# Changes to a minibinder against thioredoxin-like protein 453L

The target was the putative thioredoxin-like protein 453L from Iridoviridae.

Target sequence: MYQQKYFEKPVYYLQRNDFDDNGNLIVPELRNKKVIIMIQANYCGHCTNAKGDYYKAAKYIKELEKNGGTSYKNKVVFATIQADGDEEGEKELNQILDKIKPTFVGFPDYVLYVNGKRIEDDGPPGRNFNNIVNYVMG

Starting sequence of the 66-residue minibinder: QTKVERFAERIRGMSRDEQIHSAMAKLFVAQRARAAAGGEPDEEDETVLSPAEIRELIRYLQSLLQ

Modelled complex:
């Protein structure tokens, strides 16, 4: 029995075995892509509006790629880490969160991976739809 | 400097309400990481806290709530 997941496709739920011990993304589906990750929790009230906007951004970008409307070289994947997830692989991700986002200071948070490696930047300047879309397309 | 002291310095520029929420998230992640780990954390694991460090984080959170 799993805790209810807010996101459906196209958002990818990450697990511990998607990463190596150093926090690199190693799963074949993601390691050659631009992957934005939202670090979130169901218990976190601050995450509610941010999840809605994130999901809308994920669907918008997917439609752009499907219809050939993006000039982006690498496909963009929207992923998430649910810190309060019930699956064992979701629980185990908490152990390496300092590798995935060393500056993590609370939910929601965001991190960008390109070709399996974490990008050290400040993340999107806001949690709303426009800021998320602009961040991943920039 | 302890893990909690480094964390507190990282968030010092946030508002008090933001610091409270940040400390609560840190505590949640630390408790789940510890339960999943099943043993004593090493010094390099900023996320996995010992029982003493968890008590320190709780005291820090209490100081923010005053």
């Amino acid at each position: 029995m799993y805790q209810q997941k807010y996101f459906e496709k196209p958002v990818y739920y990450l697990q511990r075995n998607d990463f190596d011990d150093n926090g690199n993304l190693i799963v074949p589906e993601l390691r050659n892509k631009k992957v934005i990750i939202m670090i979130q929790a169901n218990y976190c009230g601050h995450c509610t509006n941010a999840k809605g906007d994130y999901y809308k951004a994920a669907k918008y970008i997917k439609e752009l790629e499907k219809n050939g409307g993006t000039s982006y070289k690498n496909k963009v994947v929207f992923a998430t880490i649910q810190a309060d997830g019930d699956e064992e692989g979701e629980k185990e991700l908490n152990q390496i969160l300092d590798k995935i986002k060393p500056t993590f200071v609370g939910f929601p948070d965001y991190v960008l991976y390109v070709n399996g490696k974490r990008i050290e930047d400040d993340g999107p300047p806001g949690r709303n739809f426009n800021n998320i879309v602009n961040y991943v397309m920039g | 400097q302890t893990k909690v002291e480094r964390f507190a310095e990282r968030i010092r520029g946030m508002s008090r309400d933001e610091q409270i929420h940040s400390a609560m998230a840190k505590l949640f992640v630390a408790q789940r990481a510890r339960a999943a780990a099943g043993g004593e954390p090493d010094e390099e694991d900023e996320t996995v806290l010992s029982p003493a460090e968890i008590r320190e984080l709780i005291r820090y959170l209490q100081s923010l709530l005053q």

All structures and binding outcomes described here were predicted by computation, and none was measured.

## V29Q

Binder V29, in helix 2, rested against target N94, L97 and F104. With glutamine there, the variant was predicted to bind worse and was set aside. It could not be placed reliably on the target, possibly because a polar amide suited the leucine and phenylalanine surface poorly.

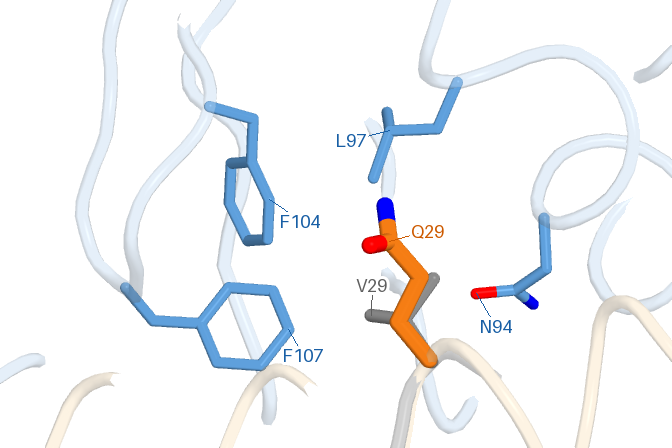
V29Q laid onto the earlier pose near target N94, L97, F104 and F107, with the old side chain gray, the new one orange and target residues blue. In every panel, a dashed line is a polar contact in that particular model; only those that persist from model to model count as bonds in the text.

## R32E and V48G

Binder R32, in helix 2, hydrogen-bonded to the backbone of target A83 and G85 and touched D84, K91 and N94, while loop residue V48 lay against target Q95. R32E with V48G was expected to reduce affinity and was dropped. No dependable complex emerged. Glutamate cannot donate arginine's hydrogen bonds and glycine has no side chain to pack, so either could have been responsible.

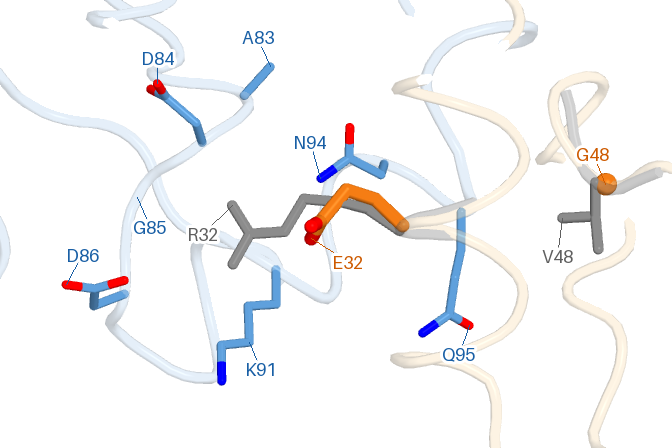
R32E and V48G on the earlier pose, near target A83, D84, G85 and Q95.

## R32Q, P51K and S63K

R32Q replaced the same arginine, while P51K and S63K altered helix 3 positions without stable target contacts. Predicted binding was about the same, and the starting sequence remained the working design. Q32 touched only target N94, and neither lysine engaged. A new salt bridge from binder K26 to target D98 may have offset the lost hydrogen bonds.

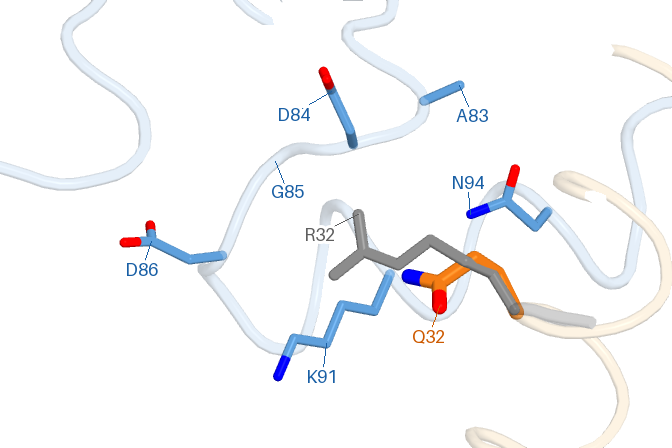
R32Q beside target A83, G85 and N94.

## S22N and V29S

In helix 2, S22N replaced a serine bonded to the backbone of target V105, and V29S replaced the valine against target L97 and F104. The variant was a poorer predicted binder and was discarded. Its position on the target was uncertain. A second polar residue at 29 fitted a need for hydrophobic packing, although N22 could also have contributed.

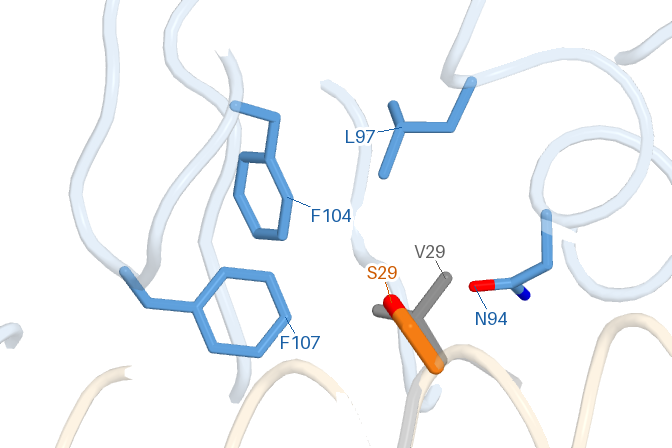
V29S on the earlier pose, near target N94, L97 and F104.

## A37I, D45R and E46H

Binder A37, in helix 2, grazed target Q95. In the following loop, D45 sat near the like charge of target D98, to which E46 made a backbone hydrogen bond. Together, A37I, D45R and E46H were predicted to stabilize the complex, and this variant became the working design. I37 and binder H46 met target Q95, while R45 and K26 formed salt bridges with target D21 and D98, respectively. Less repulsion around D98 plausibly helped, but the changes were not separated.

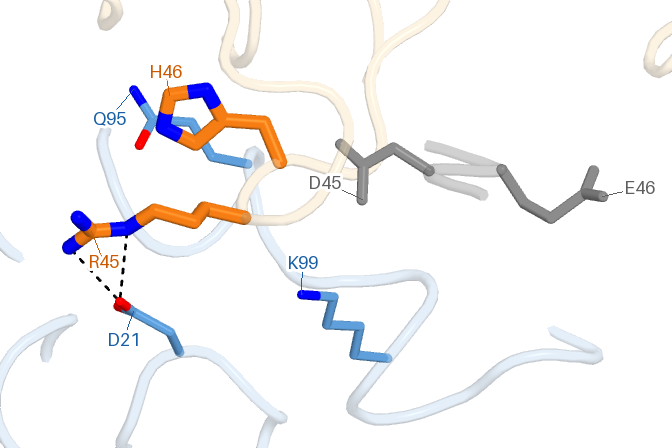
D45R and E46H near target D21, Q95 and K99, with the old binder laid onto the new pose.

## R32K and A36L

R32K replaced the arginine bonded to target A83 and G85, and A36L enlarged a helix 2 alanine lying against target K91, E92 and Q95. The pair was predicted to bind far more weakly and was rejected. No reliable arrangement was found. Lysine keeps the charge but lacks arginine's hydrogen-bonding geometry, which may have mattered alongside a bulkier neighbour.

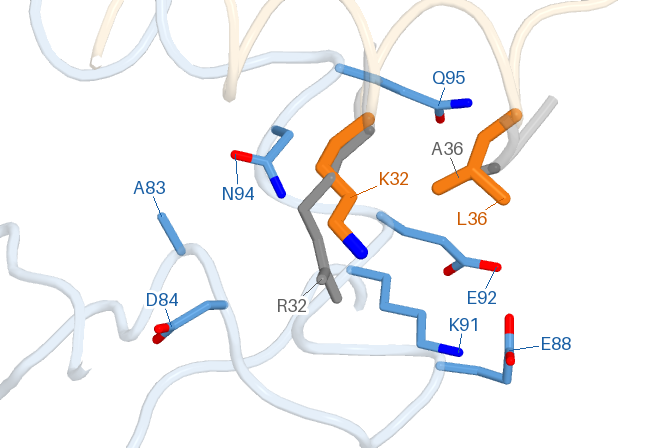
R32K and A36L near target A83, D84, K91 and E92.

## A36T and T47L

A36T changed the same alanine, and T47L replaced a loop threonine that bonded to the backbone of target Q95 and touched D98 and K99. This variant was a much poorer predicted binder and was not kept. Its binding mode was unresolved. Loss of the hydroxyl at 47 was one possible cause, and a β-branched residue within helix 2 was another.

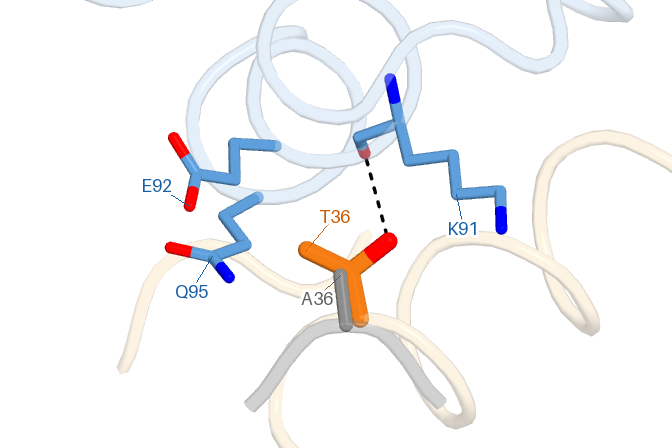
A36T beside target K91, E92 and Q95.

## R10F and M14I

Binder R10, in helix 1, and M14, in the next loop, both lay against target V105. R10F with M14I was expected to reduce affinity sharply, so the working design stood. The binder could not be positioned with confidence. Long, flexible side chains may have fitted around V105 better than a ring and a branched chain did.

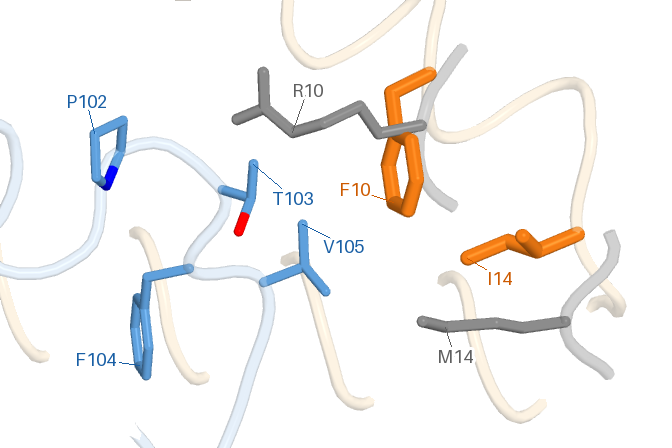
R10F and M14I near target P102, T103, F104 and V105.

## E44D and R45P

In the binder loop, E44 made a backbone hydrogen bond to target K99, and R45 paired with target D21. E44D with R45P left predicted affinity essentially unchanged and was not adopted. Neither new residue held a target contact, suggesting that the salt bridge was dispensable and that removing D45 had perhaps mattered more than adding arginine.

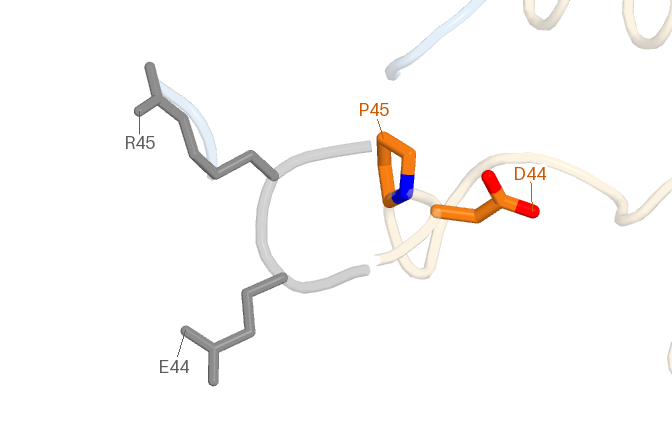
R45P and E44D, with the old binder laid onto the new pose and no target residue near enough to draw.

## I37A

I37A returned the binder isoleucine resting on target Q95 to alanine. This single change was predicted to bind better and was carried forward. A37 only brushed Q95, but binder R32 gained a hydrogen bond to the backbone of target D84, and the R45 backbone gained one to target K99. The smaller residue may have let helix 2 settle more favorably, and the earlier gain probably came from the loop changes.

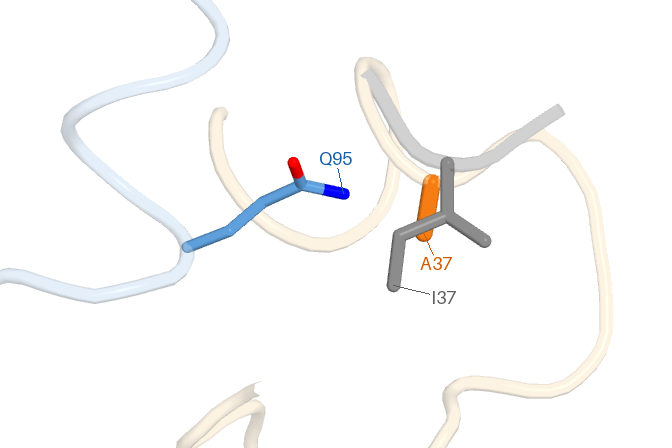
I37A beside target Q95.

## T47R

T47R replaced the loop threonine hydrogen-bonded to the backbone of target Q95. It was predicted to destabilize the complex, and threonine was retained. R47 still touched target D98 and K99, but the bonds to Q95 disappeared. As with leucine, the likely cost was the short hydroxyl side chain that pinned the loop to the target.

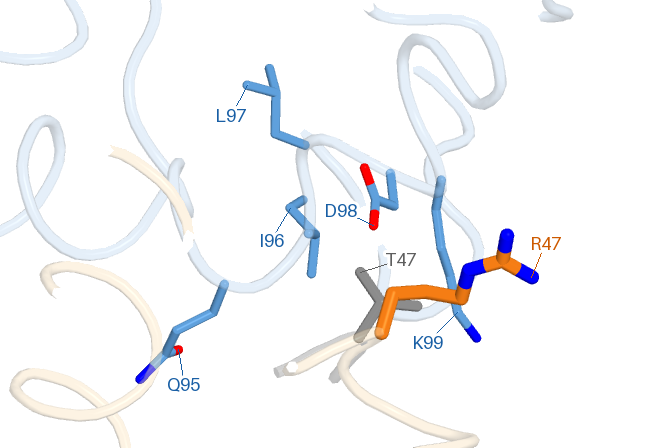
T47R near target Q95, D98 and K99.

## R32Q and H46E

Binder R32 now bonded to the backbone of target A83, D84 and G85, and binder H46 leaned on target Q95. R32Q with H46E was expected to enhance affinity, and both entered the working design. Q32 touched only target N94, while the restored E46 recovered its backbone bond to target D98, and binder R10 bonded to the backbone of target P102. These gains may have outweighed the arginine's lost bonds, though neither change was tested alone.

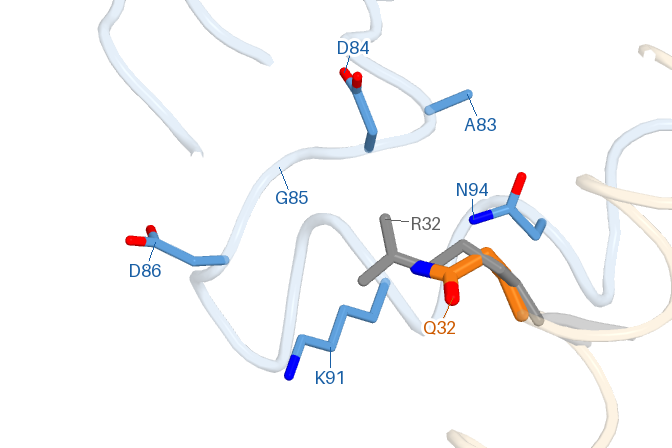
R32Q near target A83, D84, G85 and N94.

## I11V

I11V shortened a helix 1 residue in contact with target V105. The variant was predicted to bind about equally well, and isoleucine stayed. Valine kept the contact, so the extra carbon apparently contributed little.

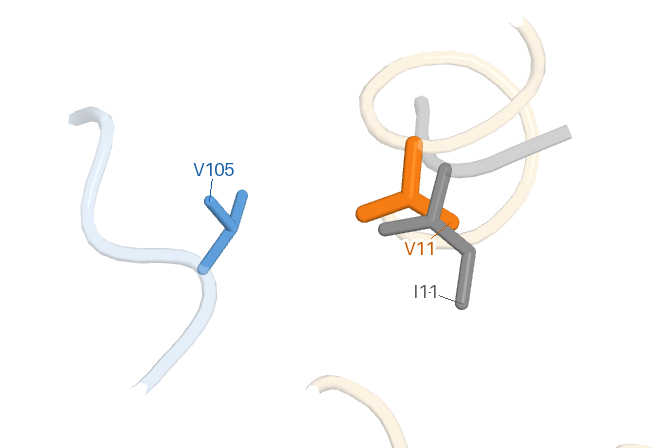
I11V beside target V105.

## A36L, R45F and E46D

Binder A36 lay against target K91 and E92, R45 bonded to the backbone of target D21 and paired with target D98, and the E46 backbone also bonded to D98. The combination of A36L, R45F and E46D was predicted to bind more weakly and was dropped. L36 was accommodated against target K91, E92 and Q95, and F45 met Q95 and I96. D46, however, lacked the backbone bond and brought its charge near D98. Added packing seemingly failed to repay the lost polar interactions.

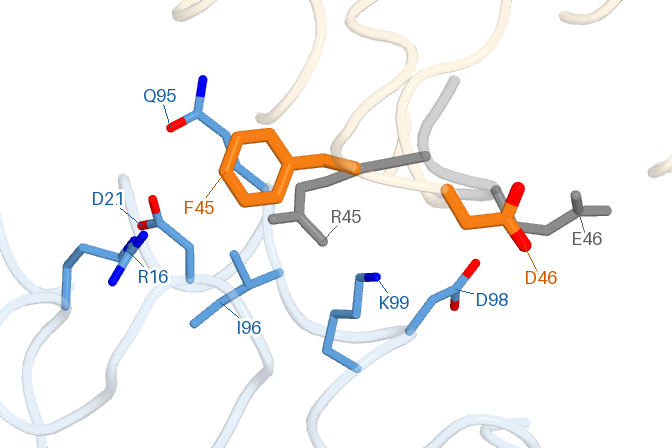
R45F and E46D near target D21, Q95, I96 and D98.

## E44K and R45S

E44K changed a loop residue with no lasting target contact, and R45S removed the arginine that paired with target D98 but lay near the positive K99. The variant was predicted to bind more tightly and became the working design. Both new residues only skimmed the target, while the backbone of binder A37 gained hydrogen bonds to target E88 and Q95. The loop's own contacts did not explain the improvement.

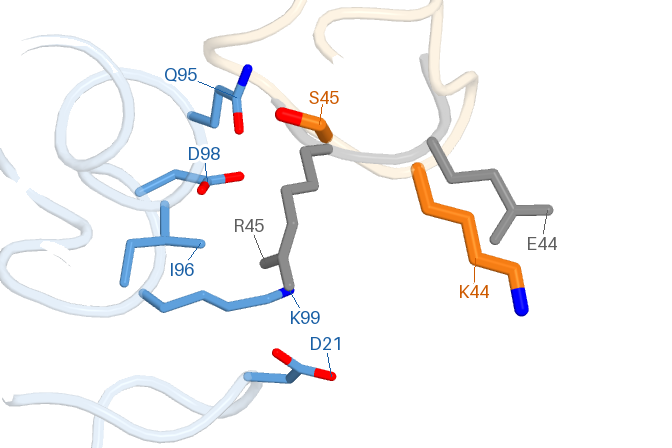
R45S and E44K near target Q95, D98 and K99.

## H21D, Q32R and P51E

In helix 2, binder H21 touched target H46 and Q32 touched target N94, whereas P51 had no regular partner. H21D, Q32R and P51E together gave a better predicted binder and were kept. Binder D21 hydrogen-bonded to target H46, R32 regained its bonds to the backbone of target A83 and G85, and E51 stayed unengaged. The two helix 2 changes were the likelier contributors, in unknown proportion.

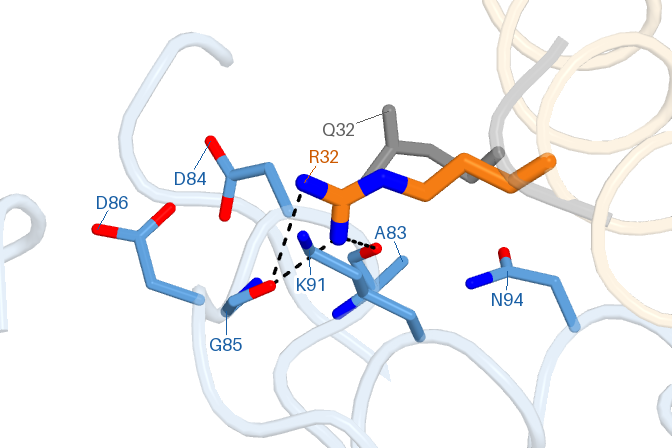
Q32R near target A83, D84, G85, K91 and N94.

## D21E, R32H and A33L

D21E lengthened the binder aspartate bonded to target H46, R32H replaced the arginine reaching target A83 and G85, and A33L enlarged a helix 2 alanine against target N94. The variant was predicted to bind far worse and was rejected. With no trustworthy complex to inspect, altered hydrogen-bond reach and crowding at 33 both remained possible causes.

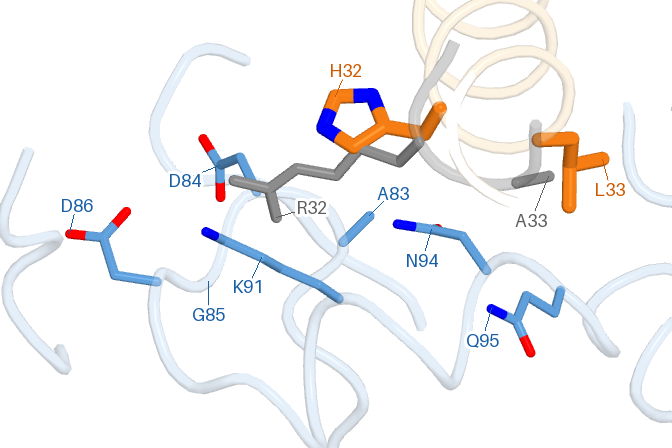
R32H and A33L near target A83, G85, N94 and Q95.

## The resulting design: H21D, E44K, D45S and P51E

The best design carried these four net changes. Its interface was modelled with confidence, and it was predicted to bind far better than the start.

Final sequence: QTKVERFAERIRGMSRDEQIDSAMAKLFVAQRARAAAGGEPDEKSETVLSEAEIRELIRYLQSLLQ

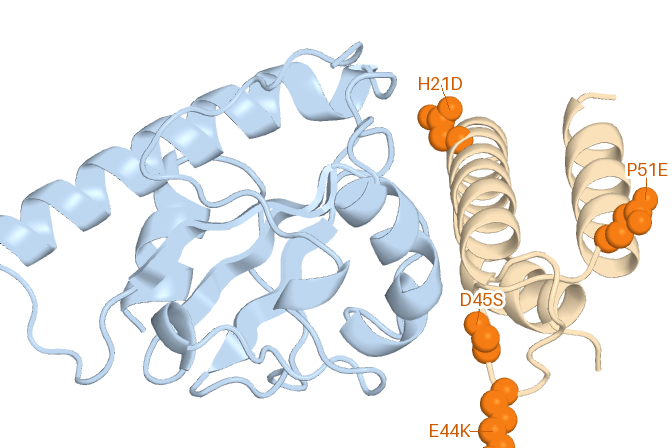
The final complex, with the target pale blue, the binder pale orange and side chains that differ from the start as orange spheres.

The predictions favored an interface built on binder helix 2, with hydrophobic V29 against target L97 and F104, aromatic F28 against Y43 and small A25 against F107. Binder F7, R10, I11 and M14 surrounded target V105, with valine tolerated at 11, and S22 bonded to its backbone. The best combination placed aspartate at 21 opposite target H46 and arginine at 32, although glutamine also served at 32. Alanine was preferred to isoleucine at 37, and no variant enlarging A33 or A36 improved predicted binding.

In the binder loop, the predictions favored threonine at 47, bonded to target Q95, with S45 and the E46 backbone engaging target D98. They disfavored polar residues at 29 and larger side chains at 47. On the weaker evidence of combined changes, they also argued against glutamate, lysine or histidine at 32, stiffer side chains at 10 and 14, and aspartate at 45 or 46 beside target D98.